# Editing a minibinder against HypA

The target is the hydrogenase maturation nickel metallochaperone HypA from Lutibacter.

Target sequence: MHELSIALGIVKISEDETAKAKAKKVTKIELEIGELSGVELESLNFVWESAIKDSVLEFAEKEINIIKGKGKCIDCDTEFDMKFIYDTCPKCNSNFKGILQGKELRVKALEVI

Starting binder: EEKIRIFFFRVPLPDGGEAPAVLTFRLRDDDDDDDDDGDFRSSGGLSYRLRRVGDDDDDDYVVYDVEFFDDNGNVVYRRLIRLRRRQ

Here is the predicted structure of the unmutated complex.
């Protein structure tokens, strides 16, 4: 399952960094997840408890910061909000755009003890 | 127990690549203010500077401006971070 693999990767990163800091547990994890990342939040939340069991994250508070999708039209340079990767330019209906933000999938911060 | 905060950055470089950077703060029970430096790890020869720029949420958080520098001393990236104030 895609979201389970993502959650397990986050656990791995968190365990590695907790160990480097010579700490034992994560008390809070902050994630950045872009609207255009392809991650379904309900699916991620569903697998999260299984993924973190017996890990440094087991009792951590989870905070998810959603990064709004934004694109820039290649044809007319209009910057616009995007909810889906296939959204078109609202000014000229072009399909050709650059993604300015919204593909994030990363750990932003950890609080460890 | 010591509270430690770890921040992750992906710093864009002038050559079009990115360098990962990790800033680790160790917070102790004192009235820490101007010496809020942390352990810093990066690839690509980056350095950083913290500058306190304000407070947030009824003084529950301190806001820092983090600047990242290349080997020539040029600012290549900036970001704001929030640290929960110790009580």

Every structure and binding change here comes from a model's prediction of the interface, and none is measured.

## The binder's first strand

Problem: In round 1, what happens to binding when the starting design, our incumbent, takes I6→A/F7→L?

Solution: It likely drops sharply. Binder I6 lies against target E17, L110 and V112, and binder F7 against target A109, but the variant cannot be placed reliably. Alanine probably covers too little of this mostly nonpolar patch, though the two edits are not separated.

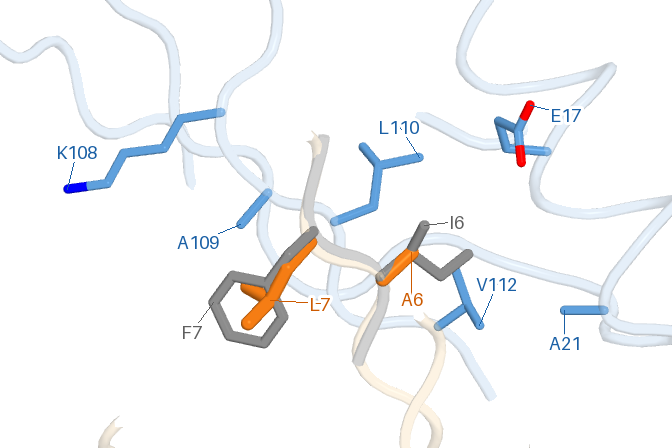
I6→A/F7→L beside target E17, A109, L110 and V112, with old side chains gray, new ones orange and target residues blue. In every panel, a dashed line is a polar contact in that particular model; the description keeps to bonds found in a majority of the models.

Problem: Would E2→W/F8→E hurt the binder's grip in round 2?

Solution: Yes, predicted binding weakens greatly, and no dependable pose emerges. Binder E2 only grazes the target, whereas F8 nestles among target I13, E17, V107, A109 and L110. Glutamate there would plausibly bury a negative charge beside target E17.

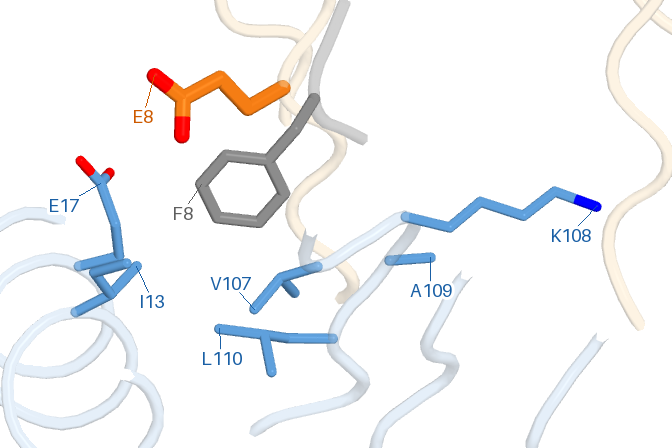
F8→E laid onto the incumbent's pose, among target I13, E17, V107 and L110.

Problem: Does K3→L/I4→F, in round 3, weaken or strengthen the association?

Solution: It is predicted to weaken it. Binder L3 gains contact with target I113, but position 4, while keeping target V112, loses A21. Binder R26 also loses its hydrogen bond to that alanine's backbone, so the ring may fit this corner poorly.

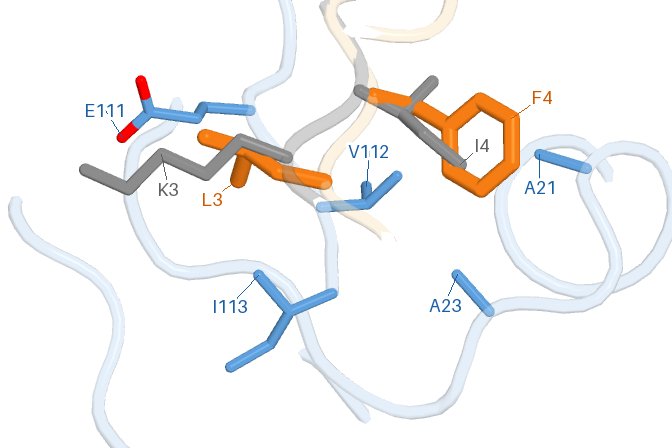
K3→L/I4→F near target A21, V112 and I113.

Problem: Could you tell me whether round 4's F8→W/R41→Y is likely to hurt the interaction?

Solution: Yes, it likely hurts badly, leaving no trustworthy pose. Tryptophan may be too bulky for the site of binder F8, and tyrosine cannot reproduce binder R41's salt bridge to target E17. Either could be responsible.

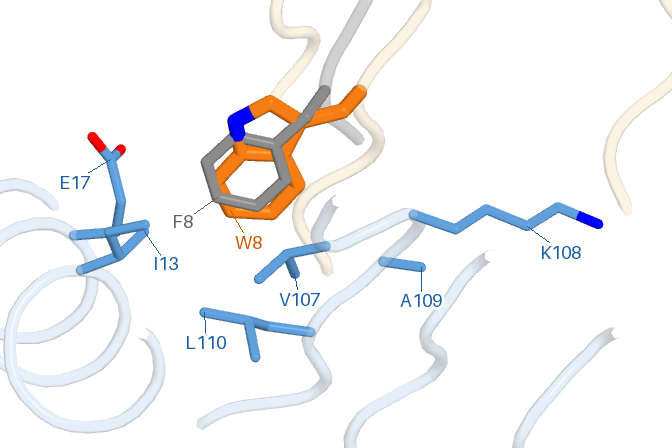
F8→W among target I13, E17, V107 and L110.

Problem: Is complex formation favoured or disfavoured by E1→F/F7→I in round 5?

Solution: Neither, as modelled, so the incumbent stays. Binder position 1 loses a faint contact, and position 7 exchanges packing against target A109 for a brush with K108. A new salt bridge from binder K3 to target E111 may offset the one binder R41 loses.

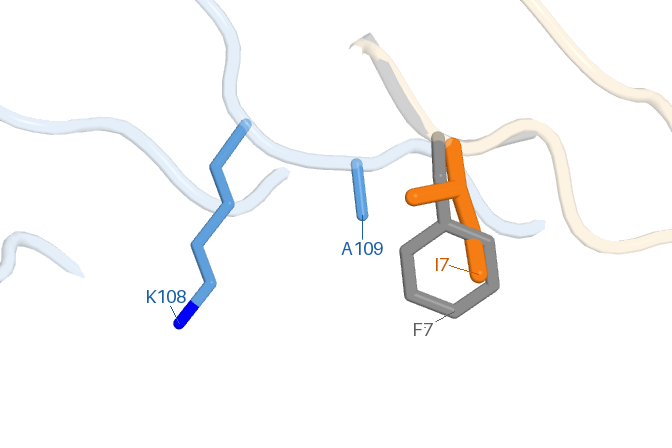
F7→I beside target K108 and A109.

## Between the target's helix and strand

Problem: We need a binder at least as good as the incumbent. Does round 6's I4→V/R41→I clear that bar?

Solution: No, its predicted binding falls short. Binder V4 holds target V112 but no longer reaches A21, and binder I41 gives up arginine's contacts with target E17 and K20. Both shorter side chains appear to loosen the hold on the helix.

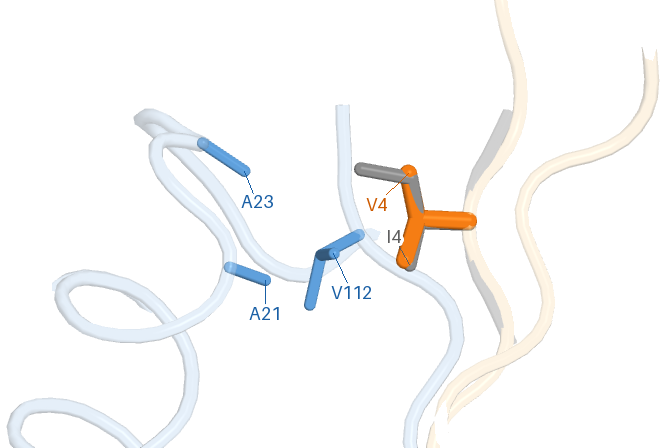
I4→V near target A21 and V112.

Problem: What happens to binding with E1→N/V22→N in round 7?

Solution: It likely goes down. Binder position 1 loses only a glancing contact, and position 22 still grazes target E17. However, binder I6 stops packing against target L110 and V112, which suggests an indirect disturbance of the first strand.

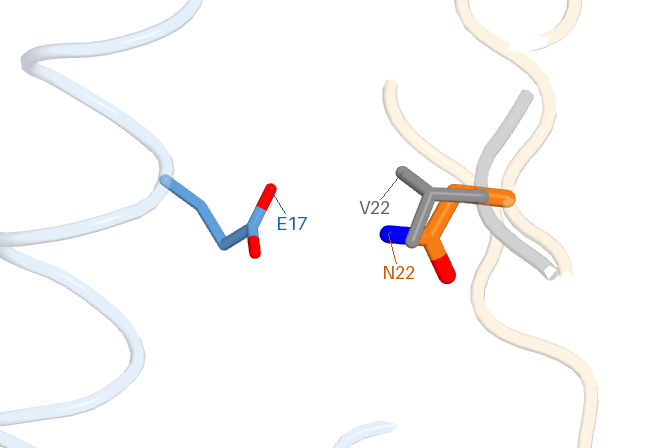
V22→N beside target E17.

Problem: Would F7→A/R26→D loosen the grip in round 8?

Solution: No, predicted binding holds steady, and the incumbent remains. Binder A7 merely brushes target K108 and A109, and binder D26 loses the hydrogen bond to target A21. Both original side chains seem dispensable, although a bridge from binder K3 to target E111 may again compensate.

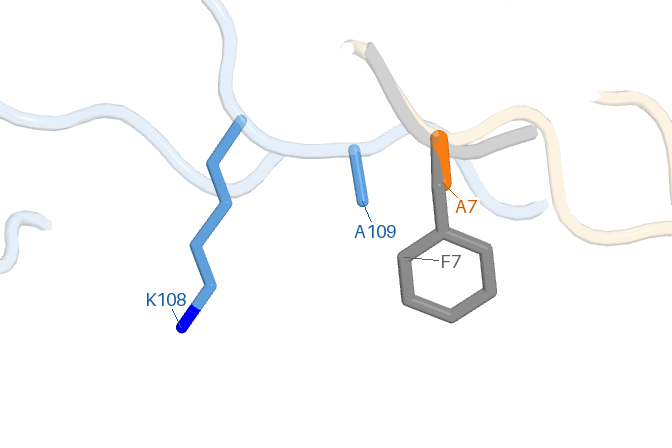
F7→A beside target K108 and A109.

Problem: Does round 9's E2→Y/I4→K weaken or strengthen the association?

Solution: It is expected to do neither, and the edits are dropped. Binder Y2 stays peripheral. Binder K4 keeps the backbone pairing with target V112 and hydrogen-bonds to target A21's backbone, perhaps replacing the bond that binder R26 loses.

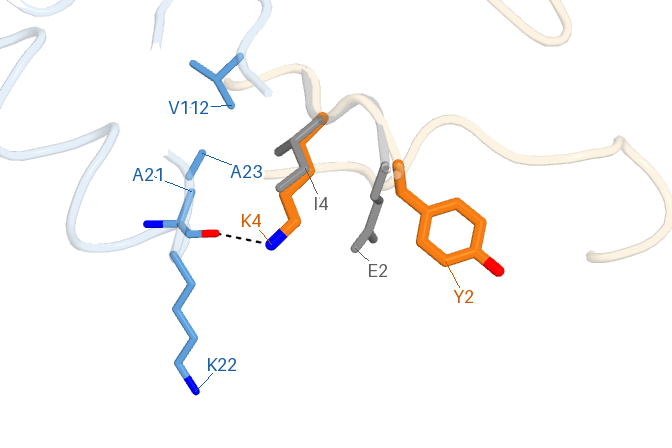
E2→Y/I4→K near target A21, K22 and V112.

Problem: Can you say whether E1→Q/F8→L is likely to hurt the interaction in round 10?

Solution: No, it is actually predicted to help, and this variant becomes the incumbent. Binder Q1 makes no lasting contact. Binder L8 touches less than phenylalanine did, but still meets target E17 and L110 and pairs with K108's backbone. A smaller nonpolar side chain may sit more comfortably between helix and strand.

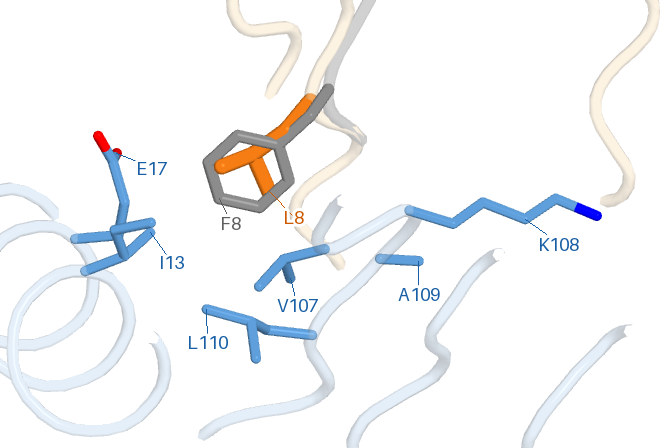
F8→L among target I13, E17, K108 and L110.

Problem: Is complex formation favoured or disfavoured by L8→F/R79→K in round 11?

Solution: Disfavoured, by prediction. The restored ring regains target I13 and V107, while binder K79 loses arginine's salt bridge to target E32. The result fits a preference for leucine, but the lost bridge could also explain it.

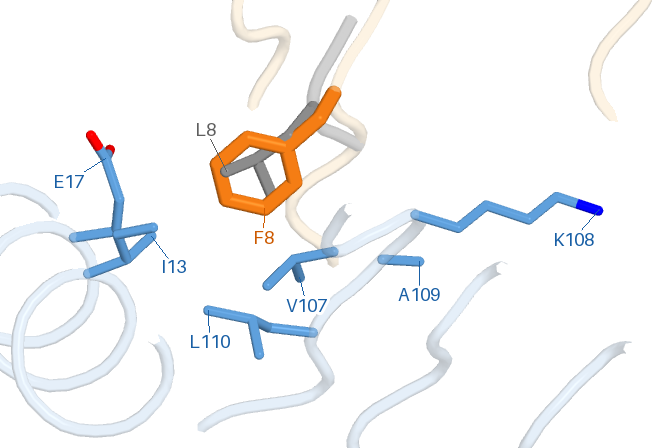
L8→F among target I13, E17, V107 and L110.

## The scaffold around the interface

Problem: Does round 12's T24→I/Y61→I at least match the incumbent?

Solution: Yes, it surpasses it in predicted binding, and both edits carry forward. Neither binder position touches the target steadily, before or after. Binder R5 gains packing against target E111 and loses a bridge to E30, which hardly explains the gain. Isoleucine suits strands and might steady the binder's sheet.

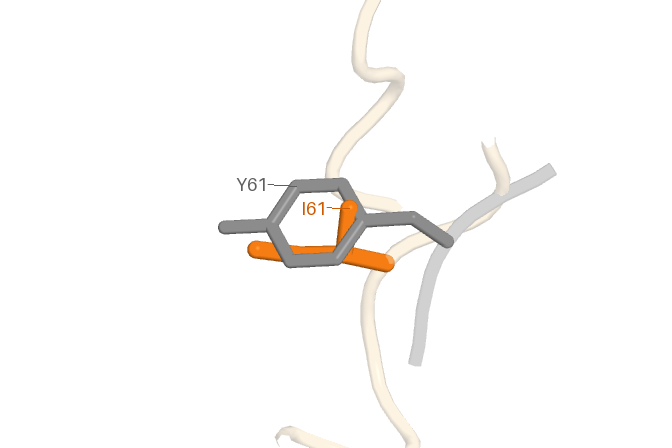
Y61→I, with no target residue near enough to draw.

Problem: What happens to binding with P20→N/D55→A in round 13?

Solution: It likely goes up, giving a new incumbent. Both binder positions remain without steady target contact, but binder L8's backbone gains a hydrogen bond to target R106. Proline lacks the amide hydrogen used in strand pairing, so removing it may make the sheet more regular, though D55→A could contribute too.

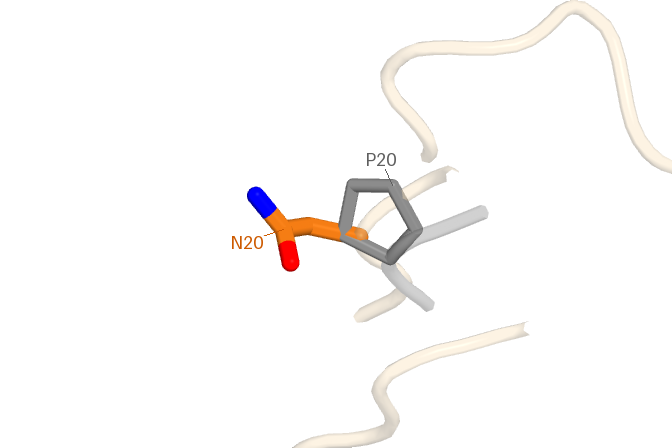
P20→N, with no target residue near enough to draw.

## Along the paired strands

Problem: Would R10→D/I81→V hurt the grip in round 14?

Solution: No, binding is expected to hold steady, so the incumbent stays. Binder R10 only skims target L105 and R106, whereas D10 forms a salt bridge with that arginine. Binder position 81 remains out of contact. The bridge may barely repay the cost of shedding water from its charges.

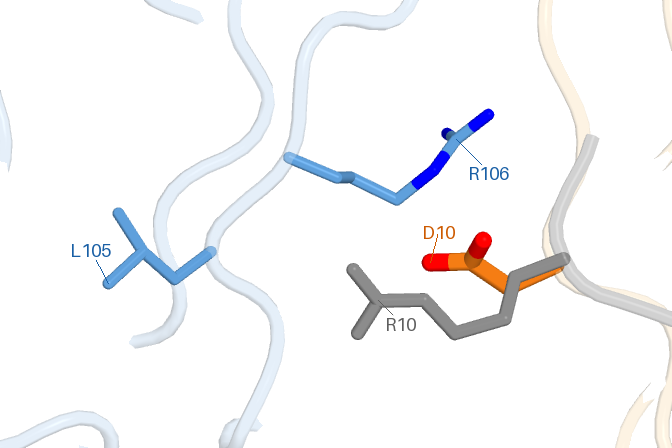
R10→D beside target L105 and R106.

Problem: Does I6→T/R84→N weaken or strengthen the association in round 15?

Solution: It greatly weakens the modelled association, and the pose becomes uncertain. Threonine brings a hydroxyl where binder I6 meets target L110 and V112, and asparagine cannot keep binder R84's salt bridge to target E111. As in round 1, position 6 seems to need nonpolar bulk, though neither round isolates it.

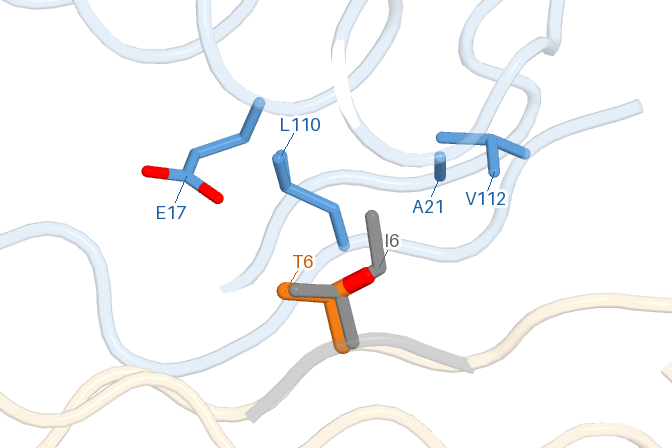
I6→T laid onto the incumbent's pose, near target E17, L110 and V112.

Problem: Could you say whether round 16's F7→V/N20→Y is likely to hurt the interaction?

Solution: Yes, it likely hurts a great deal. Binder V7 only brushes target K108 and A109, and binder Y20 now grazes target E17. Binder I6 loses its packing against target L110, and hydrogen bonds to target R106 and A21 vanish. Since position 7 has tolerated isoleucine and alanine, tyrosine is the likelier cause.

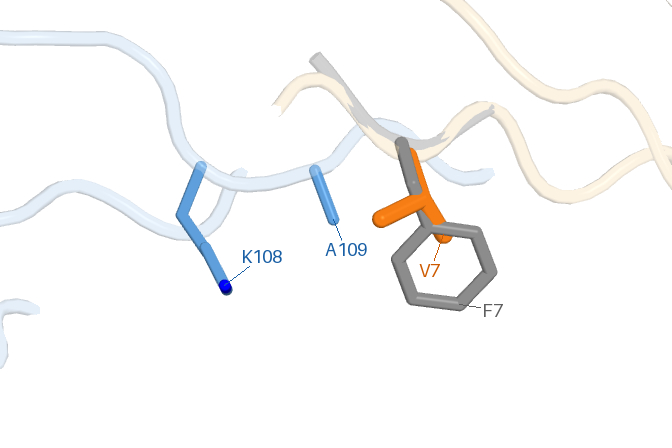
F7→V beside target K108 and A109.

Problem: Is complex formation favoured or disfavoured by R5→Q/V22→F in round 17?

Solution: Strongly disfavoured, according to the prediction, and the binder sits differently. Binder position 5 abandons its salt bridge with target E111 for R106 and K108, while position 22 moves from target E17 to G9 and I13. The larger ring, the lost charge or both may drive the shift.

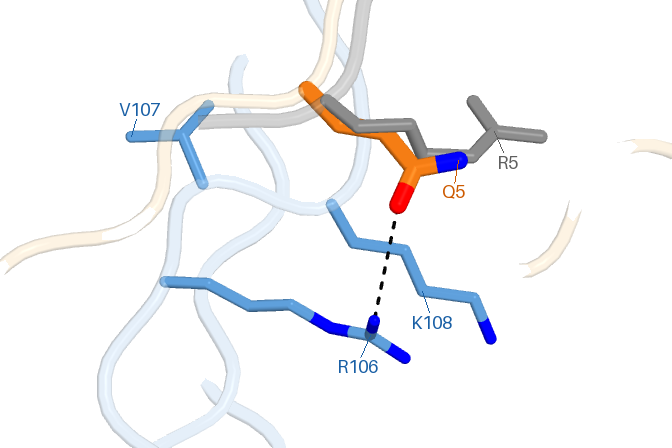
R5→Q, with the old binder laid onto the new pose, near target R106, V107 and K108.

## The whole interface

The best design comes from round 13 and carries E1→Q/F8→L/P20→N/T24→I/D55→A/Y61→I. Its predicted binding is far better than the starting design's.

Final binder: QEKIRIFLFRVPLPDGGEANAVLIFRLRDDDDDDDDDGDFRSSGGLSYRLRRVGADDDDDIVVYDVEFFDDNGNVVYRRLIRLRRRQ

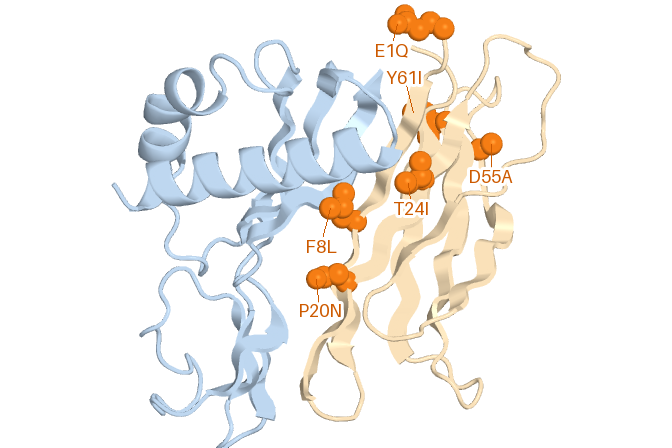
The final complex, with the target pale blue, the binder pale orange and side chains that differ from the start as orange spheres.

The predictions favour a binder strand whose positions 4, 6 and 8 pair backbone to backbone with target V112, L110 and K108. They favour isoleucine at 6 and leucine at 8, with isoleucine or lysine at 4 and more freedom at 7. Around that strand, the best design keeps a small nonpolar V22 against target E17, and arginines that bridge to target E17 (binder R41), E32 (R79) and E111 (R5 and R84). Scaffold edits, including strand-friendly isoleucines and the removal of a strand proline, appear to help as well.

Because the edits come in pairs, the warnings are inferences. The predictions argue against small or polar residues at binder position 6, glutamate or tryptophan at 8, phenylalanine or valine at 4, tyrosine at 20, and asparagine or phenylalanine at 22.